The target was the HTH-type transcriptional regulator LrpC from Bacillales.

Target sequence: MKIDTTDKKILELLTVNGRMSYVDIAKELGLSRVAIRERINQLIEDEVIEKFSVVINSDKIGKKVSAFFEVDCEPTSLVSVAETLAENPKVASCYQMTGPSTLHMHVLVEDFEQLEHFINEELYALKGITRVESHILLRRFKSRSGLKL

Starting minibinder sequence: GDEDEDEQNVQLEEEDGILILRALFGPPRPRPRRPIDPNLRVSRDMLEKIAGYARALKRLAKRLPSPAARRAAARNARGVRRIRRKLAALAAAQ

A model of the two together, with the target as the first chain:
């Protein structure tokens, strides 16, 4: 599966404006609307475009505290901890990274009382955690950026 | 001194278009000390978040299950309050 230069240009436009119409993409690239539709359909079919979705400002929906965690676990506990955390509705994402058995997760909560509860009752209650590092988001200068192709 | 130790476990960082306050619960990973950008714009919302985090850390210092985690939370609460004071002073100077 290989994307060409035209596909890259389509992806760049949609990264900036995911609601850009096929007509406007066609105008921008100097191609027919049918050609754009066919290429986008193929990109979706091939899962190059995984989905269309929105980026939500969590603060404006009452999730005022955004925290990122790095969690080190005993190797025998890692999968159990990761699966438990991944099921937690406060955890927006959870990834295993290379290095010493480290999980990275993004937590969204309403306030610092909920953060305290999460850390004490829902994180440290898990068996096998050896180290926690929390990063509190204070300000975002740029929302999730588009992929540059 | 003691002030430098607290700041080593709690740091203000700018990375990939975000500003974060980092706090370490556990054995430190060595990191260079980073001075606060004197041109950093400091908002009331930012200071309120930092104060809320400091209160949460202070409560965790009494509740976390291990003595090492409780000591780390206590050190982090002090470091976070120190950073808040520095940012408040910076805001007043602007």
């Amino acid at each position: 599966m290989k994307i060409d230069t035209t596909d890259k240009k389509i992806l760049e436009l949609l990264t900036v404006n995911g609601r850009m119409s096929y007509v406007d993409i066609a105008k921008e690239l100097g191609l027919s609307r049918v050609a754009i539709r066919e290429r986008i359909n193929q990109l979706i079919e091939d899962e190059v475009i995984e989905k269309f979705s929105v980026v939500i400002n969590s603060d404006k929906i009452g999730k005022k505290v955004s925290a990122f965690f790095e969690v080190d676990c005993e190797p025998t506990s890692l999968v159990s901890v990761a699966e438990t955390l991944a099921e937690n509705p406060k955890v927006a994402s959870c990834y295993q990274m290379t290095g010493p058995s480290t999980l990275h997760m993004h937590v969204l909560v309403e306030d610092f009382e909920q953060l305290e509860h999460f850390i004490n009752e829902e994180l440290y209650a898990l068996k096998g955690i050896t180290r926690v590092e929390s990063h509190i988001l204070l300000r975002r200068f740029k929302s999730r950026s588009g992929l540059k192709l | 001194g003691d002030e430098d130790e607290d700041e080593q476990n709690v740091q203000l960082e700018e990375e990939d278009g975000i500003l974060i306050l980092r706090a370490l619960f556990g054995p430190p990973r060595p990191r260079p000390r980073r001075p606060i950008d004197p041109n950093l714009r400091v908002s009331r919302d930012m200071l309120e978040k930092i104060a809320g985090y400091a209160r949460a850390l202070k409560r965790l210092a009494k509740r976390l299950p291990s003595p090492a985690a409780r000591r780390a939370a206590a050190r982090n609460a002090r470091g976070v309050r120190r950073i808040r004071r520095k940012l408040a002073a910076l805001a007043a100077a602007q």

All structures and outcomes below are computed predictions, and none was confirmed by experiment.

## Round 1

K49→L and A56→G altered the binder's second helix, where K49 rested against target F112 and A56 grazed F112 and E116. The variant was predicted to bind far worse than the starting design and was dropped. No reliable binding position emerged. Glycine may have loosened the helix, but the two effects could not be separated.

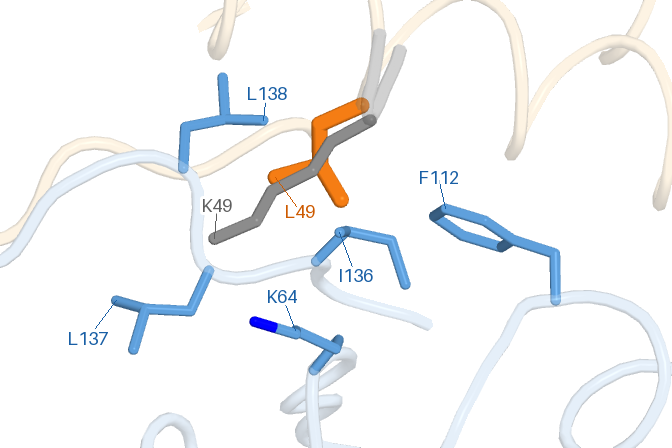
K49→L near target F112 and L138, with the old side chain gray, the new one orange and target residues blue. In every panel, a dashed line is a polar contact in that particular model; some don't hold up in repeat predictions, and the text doesn't count them.

## Round 2

A23→L lay in the binder's second strand, where alanine paired with the backbone of target S134. Under this mutation, predicted affinity went down, and alanine was retained. The backbone bond survived, but binder I20 lost contact with target L137. Leucine added no packing, and its bulk may have disturbed the strand's fit.

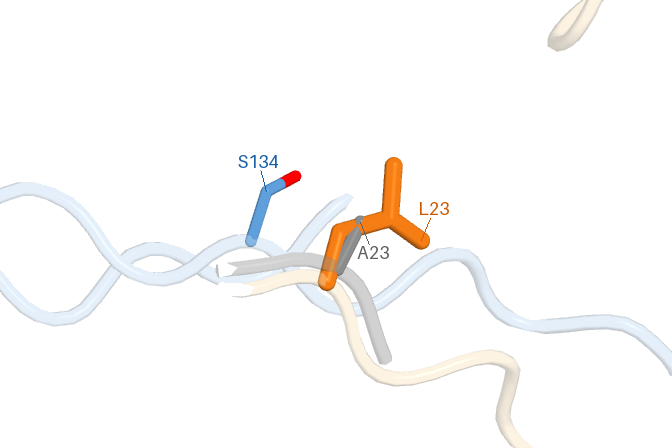
A23→L beside target S134.

## Round 3

P28→Y replaced a binder loop proline that brushed target R131. It was expected to leave binding about unchanged and was not adopted. Tyrosine found no stable partner, and the backbone of binder P27 lost its hydrogen bond to R131, suggesting that this loop contributed little.

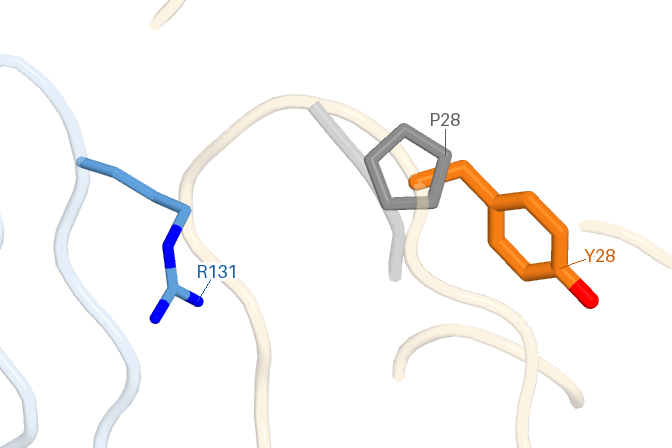
P28→Y near target R131.

## Round 4

I18→E and I20→V changed the binder's second strand, where I18 contacted target L137 and I20 lay against H135, I136 and L137. After these mutations, predicted affinity was higher, and both were carried forward. E18 still touched L137 and added packing and a salt bridge with target R140, while V20 kept the isoleucine's partners. The new charge pair was a plausible cause, although neither mutation was tested alone.

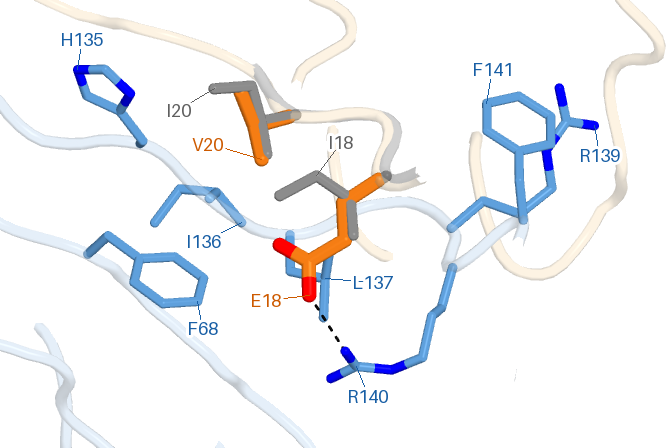
I18→E and I20→V with target H135, I136, L137 and R140.

## Round 5

V20→Y changed the strand residue facing target H135, I136 and L137, and A69→V changed a third-helix residue touching target Y124. The sequence containing both was predicted to bind more tightly and became the best design so far. Y20 kept its partners and also reached target F68, while V69 stayed against Y124. Larger side chains may have covered these aromatic patches more fully, though their individual shares were unknown. Binder R31 also moved near the like-charged target R131.

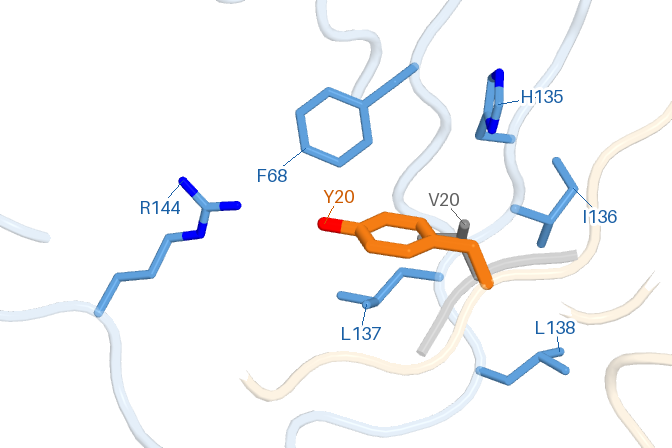
V20→Y with target F68, H135, I136 and L137.

## Round 6

E15→R reversed a charge in the binder's first strand, at a position with no lasting target contact. Its predicted effect on binding was roughly neutral, and it was not kept. Arginine likewise found no partner, which probably explained the indifference, although binder R29 gained packing against target R131.

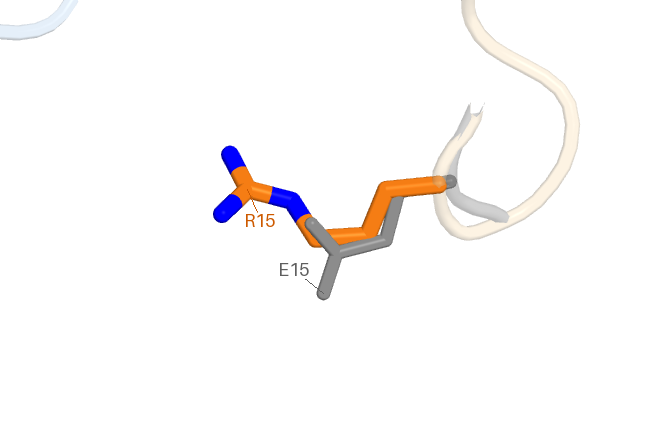
E15→R, with no target residue close enough to be drawn.

## Round 7

R22→T replaced a binder strand arginine that lay against target E133 and H135 and formed a salt bridge with E133. The variant was predicted to bind better than the best design so far and took its place. T22 touched only H135, so the gain came despite the lost salt bridge. Threonine's β-branched side chain suits strands and may have steadied this one. Binder R31 also left the vicinity of target R131, possibly easing repulsion.

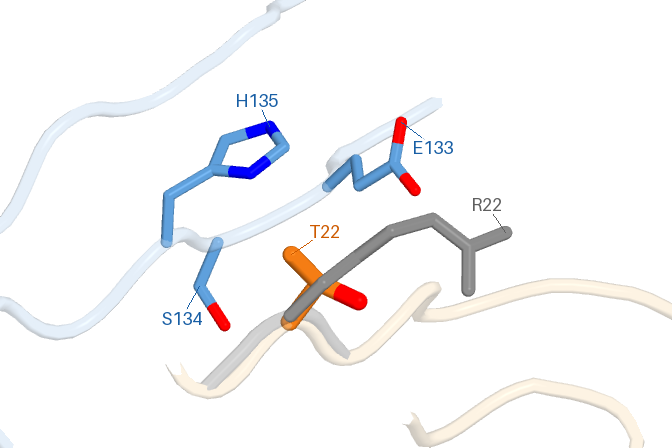
R22→T beside target E133, S134 and H135.

## Round 8

L40→K changed a binder loop residue that grazed target R139 and F141, and A56→I changed a helix residue in light contact with target F112 and E116. Under the pair, predicted affinity held about steady, and neither was retained. I56 packed against target F112, L115 and E116, binder R55 and R59 gained salt bridges to target E113, and binder K49 reached target L138. However, K40 sat near the positive R139, and this repulsion may have offset the gains.

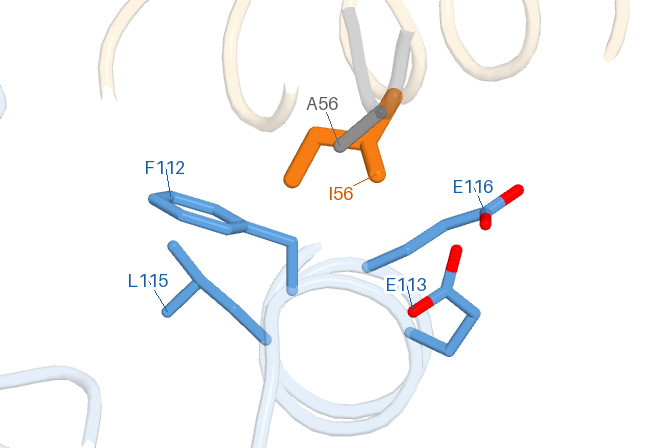
A56→I with target F112, E113, L115 and E116.

## Round 9

Y20→L and T22→R altered the binder strand, where Y20 contacted target F68, H135, I136 and L137, and T22 touched H135. Together they were expected to weaken binding greatly and were discarded. L20 lost I136, and binder A23 lost a hydrogen bond to target S134, although R22 restored the salt bridge to E133. Undoing round 7 probably explained part of the decline, and losing the aromatic ring may have added to it.

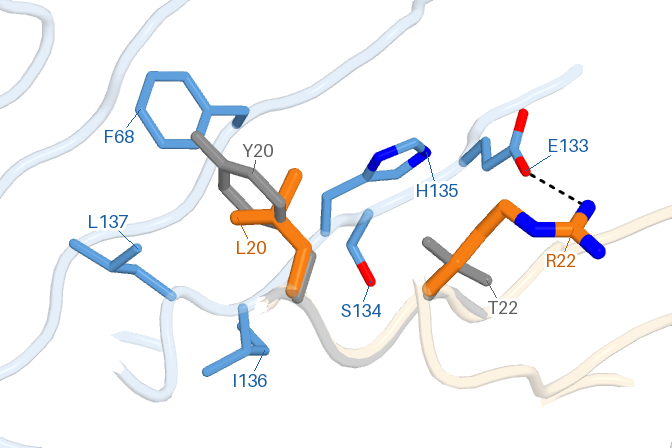
Y20→L and T22→R with target F68, E133, H135 and L137.

## Round 10

R29→H replaced a binder loop arginine near the like-charged target R131, and L60→F replaced a helix leucine lying against target E116, I119 and N120. After these mutations, predicted affinity was much lower, and both were rejected. H29 had no consistent partner, while F60 exchanged E116 for Y124. Binder R59 lost its packing against E116, as did binder P65 against Y124. The ring may have crowded the helix interface, though R29→H could also have contributed.

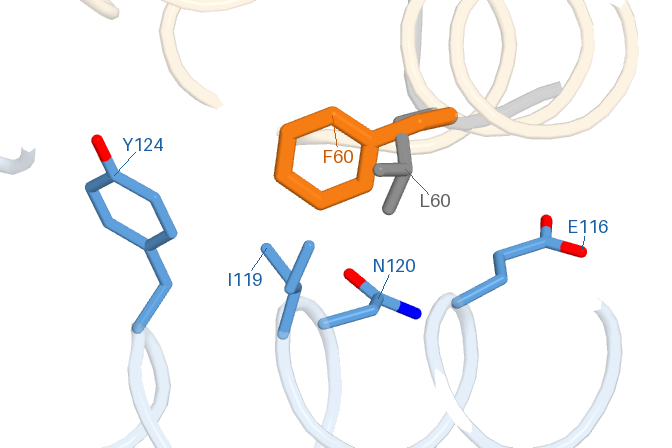
L60→F with target E116, I119, N120 and Y124.

## Round 11

E18→D and L21→S changed the binder strand, where E18 touched target L137 and formed a salt bridge with R140, and L21 paired with the backbone of I136 and packed against L138. This sequence was predicted to bind far more loosely and was set aside. The binder shifted: D18 had no stable contact, S21 hydrogen-bonded to target E133, and binder L19 lost its backbone bonds to L138 and R139. Binder T22 now paired with target S134, and binder L24 touched target I119. A shorter acid and the loss of a hydrophobic anchor may have let the strand slip out of register.

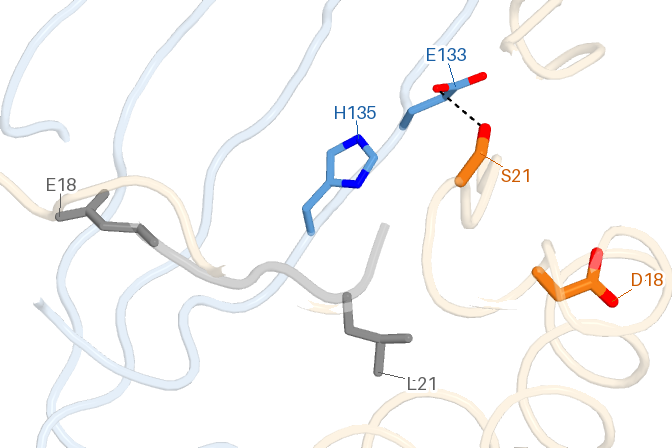
L21→S and E18→D with target E133 and H135, showing the old binder laid onto the new pose.

## Round 12

G52→F and L60→K lay in the binder's second helix, where G52 skimmed target F112 and L60 contacted E116, I119 and N120. Their predicted effect on binding was a large reduction, and neither was kept. The variant could not be placed reliably on the target. The new ring may have lacked room, or lysine's charge may have been poorly suited to the hydrophobic I119.

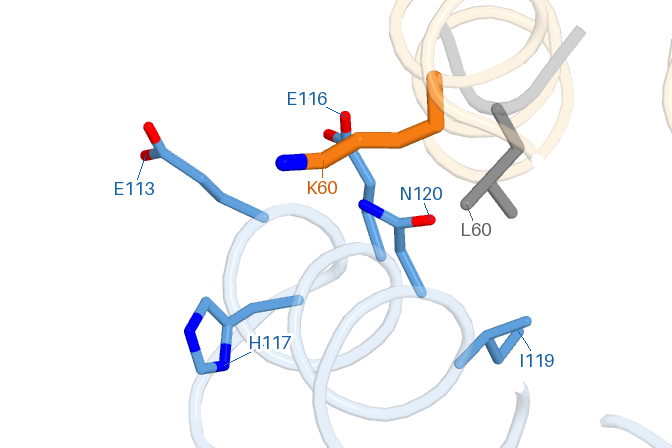
L60→K near target E116, I119 and N120, with the variant laid onto the earlier design's pose.

## Round 13

E14→K changed a first-strand binder residue that brushed target F141, and L21→F changed the residue bonded to target I136 and packed against L138. The variant was predicted to bind worse than the best design so far and was dropped. K14 made no lasting contact, F21 kept both of leucine's interactions, and binder A23 lost a hydrogen bond to target S134. The ring may have nudged the strand, but the contacts did not establish a cause.

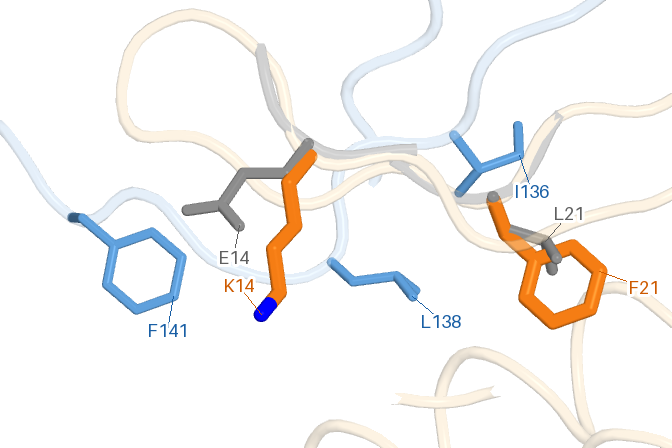
L21→F and E14→K with target I136, L138 and F141.

## Round 14

G17→W replaced the loop glycine just before the binder's second strand, whose backbone bonded to target F141. Under this mutation, predicted affinity fell sharply, and glycine stayed. No dependable bound arrangement was found. Glycine can adopt backbone angles that are unfavorable for other residues, so tryptophan may have distorted the turn or simply been too large.

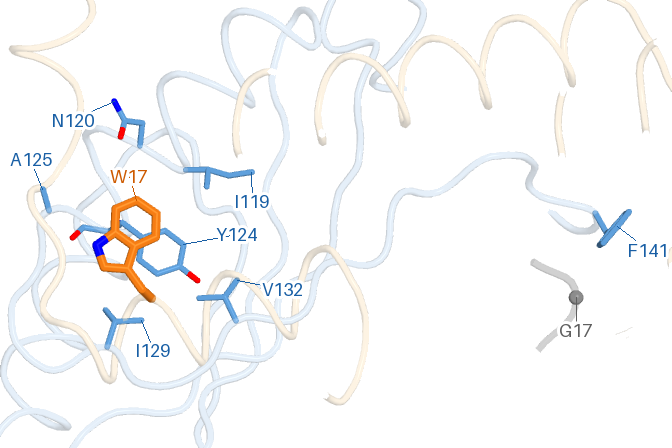
G17→W with target residues including I119, Y124 and F141, showing the variant laid onto the earlier design's pose.

## Round 15

Y53→D and L60→I altered the binder's second helix. Y53 packed against target F112, L115 and I136 and hydrogen-bonded to S134, while L60 contacted E116, I119 and N120. The pair was expected to weaken binding severely and was discarded. Where the variant would sit remained uncertain. Replacing a large ring with a short, charged side chain on a hydrophobic patch seemed the likelier cause, though it was not isolated.

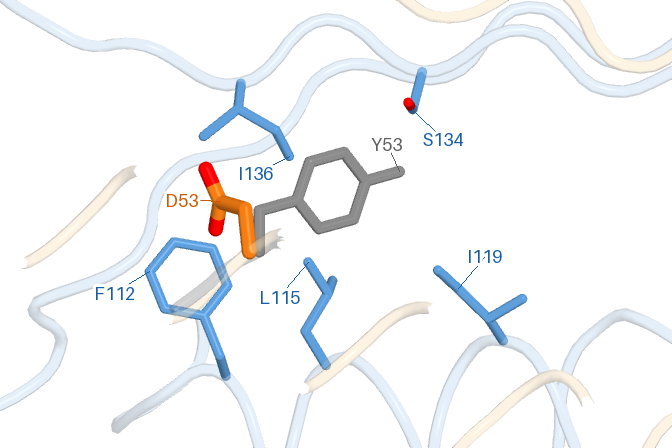
Y53→D near target F112, L115, S134 and I136, with the variant laid onto the earlier design's pose.

## Round 16

L64→M changed a binder loop residue resting against target N120 and Y124. After this mutation, predicted affinity was lower, and leucine was retained. Methionine kept both partners, but binder P65 lost contact with Y124. The more flexible side chain may have held the loop less firmly.

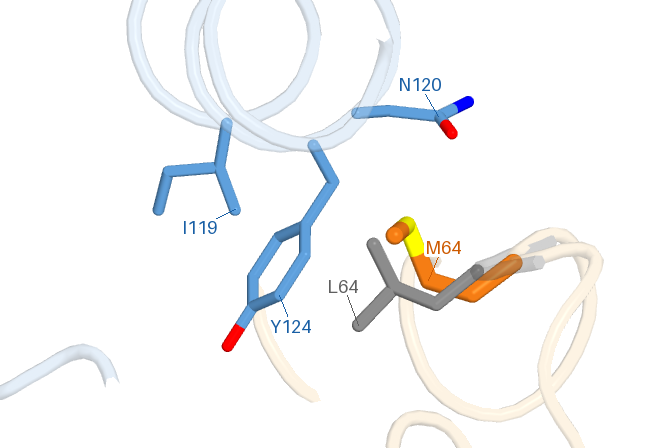
L64→M with target I119, N120 and Y124.

## Round 17

Y20→I and A23→N changed the binder strand, where Y20 contacted target F68, H135, I136 and L137, and A23 hydrogen-bonded to S134. The sequence containing them was predicted to bind much more loosely and was rejected. I20 lost F68 and I136, while N23 kept the backbone pairing but lost an additional bond to S134. Reduced packing at 20 and crowding at 23 could each have contributed.

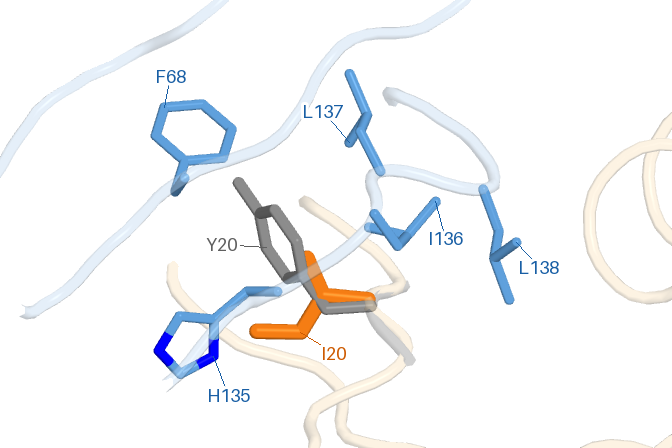
Y20→I with target F68, H135, I136 and L137.

## Final design and target preferences

The best design overall came from round 7 and was predicted to bind far better than the start, with a confidently modelled interface. It carried I18→E, I20→Y, R22→T and A69→V.

Final sequence: GDEDEDEQNVQLEEEDGELYLTALFGPPRPRPRRPIDPNLRVSRDMLEKIAGYARALKRLAKRLPSPAVRRAAARNARGVRRIRRKLAALAAAQ

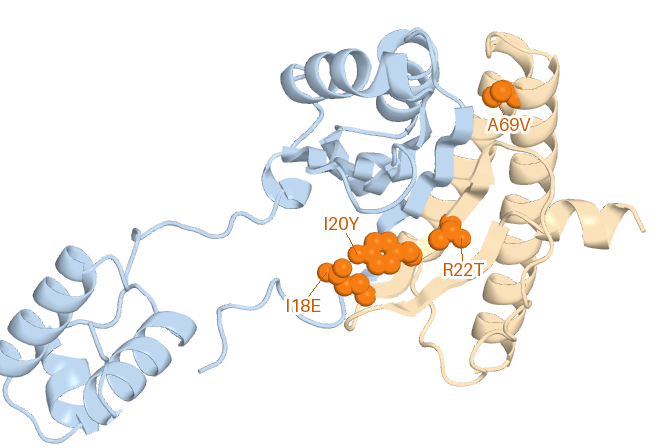
The final complex, with the target pale blue, the binder pale orange and side chains that differ from the start as orange spheres.

The predictions favored a binder strand paired with the target backbone from V132 to R139, preceded by a glycine at binder position 17. Along it, they favored glutamate at 18 to reach target R140, tyrosine at 20 against target F68 and H135 to L137, leucine at 21 against target L138, threonine at 22 and a small alanine at 23. The favored helical face placed binder Y53 on target F112, L115 and I136, and binder L60 against target I119, with binder R59 and R63 complementing target E116. Binder L64, P65 and V69 covered target Y124. The preferences at 18, 20, 21, 53, 60 and 69 rested on paired mutations and were less certain.

The predictions argued against bulk at binder positions 17 and 23, arginine at 22 and methionine at 64 and, more tentatively, against polar or charged replacements at 21, 53 and 60. Extra salt bridges did not reliably improve predicted binding, and preserving the strand's register and close hydrophobic fit appeared to matter more.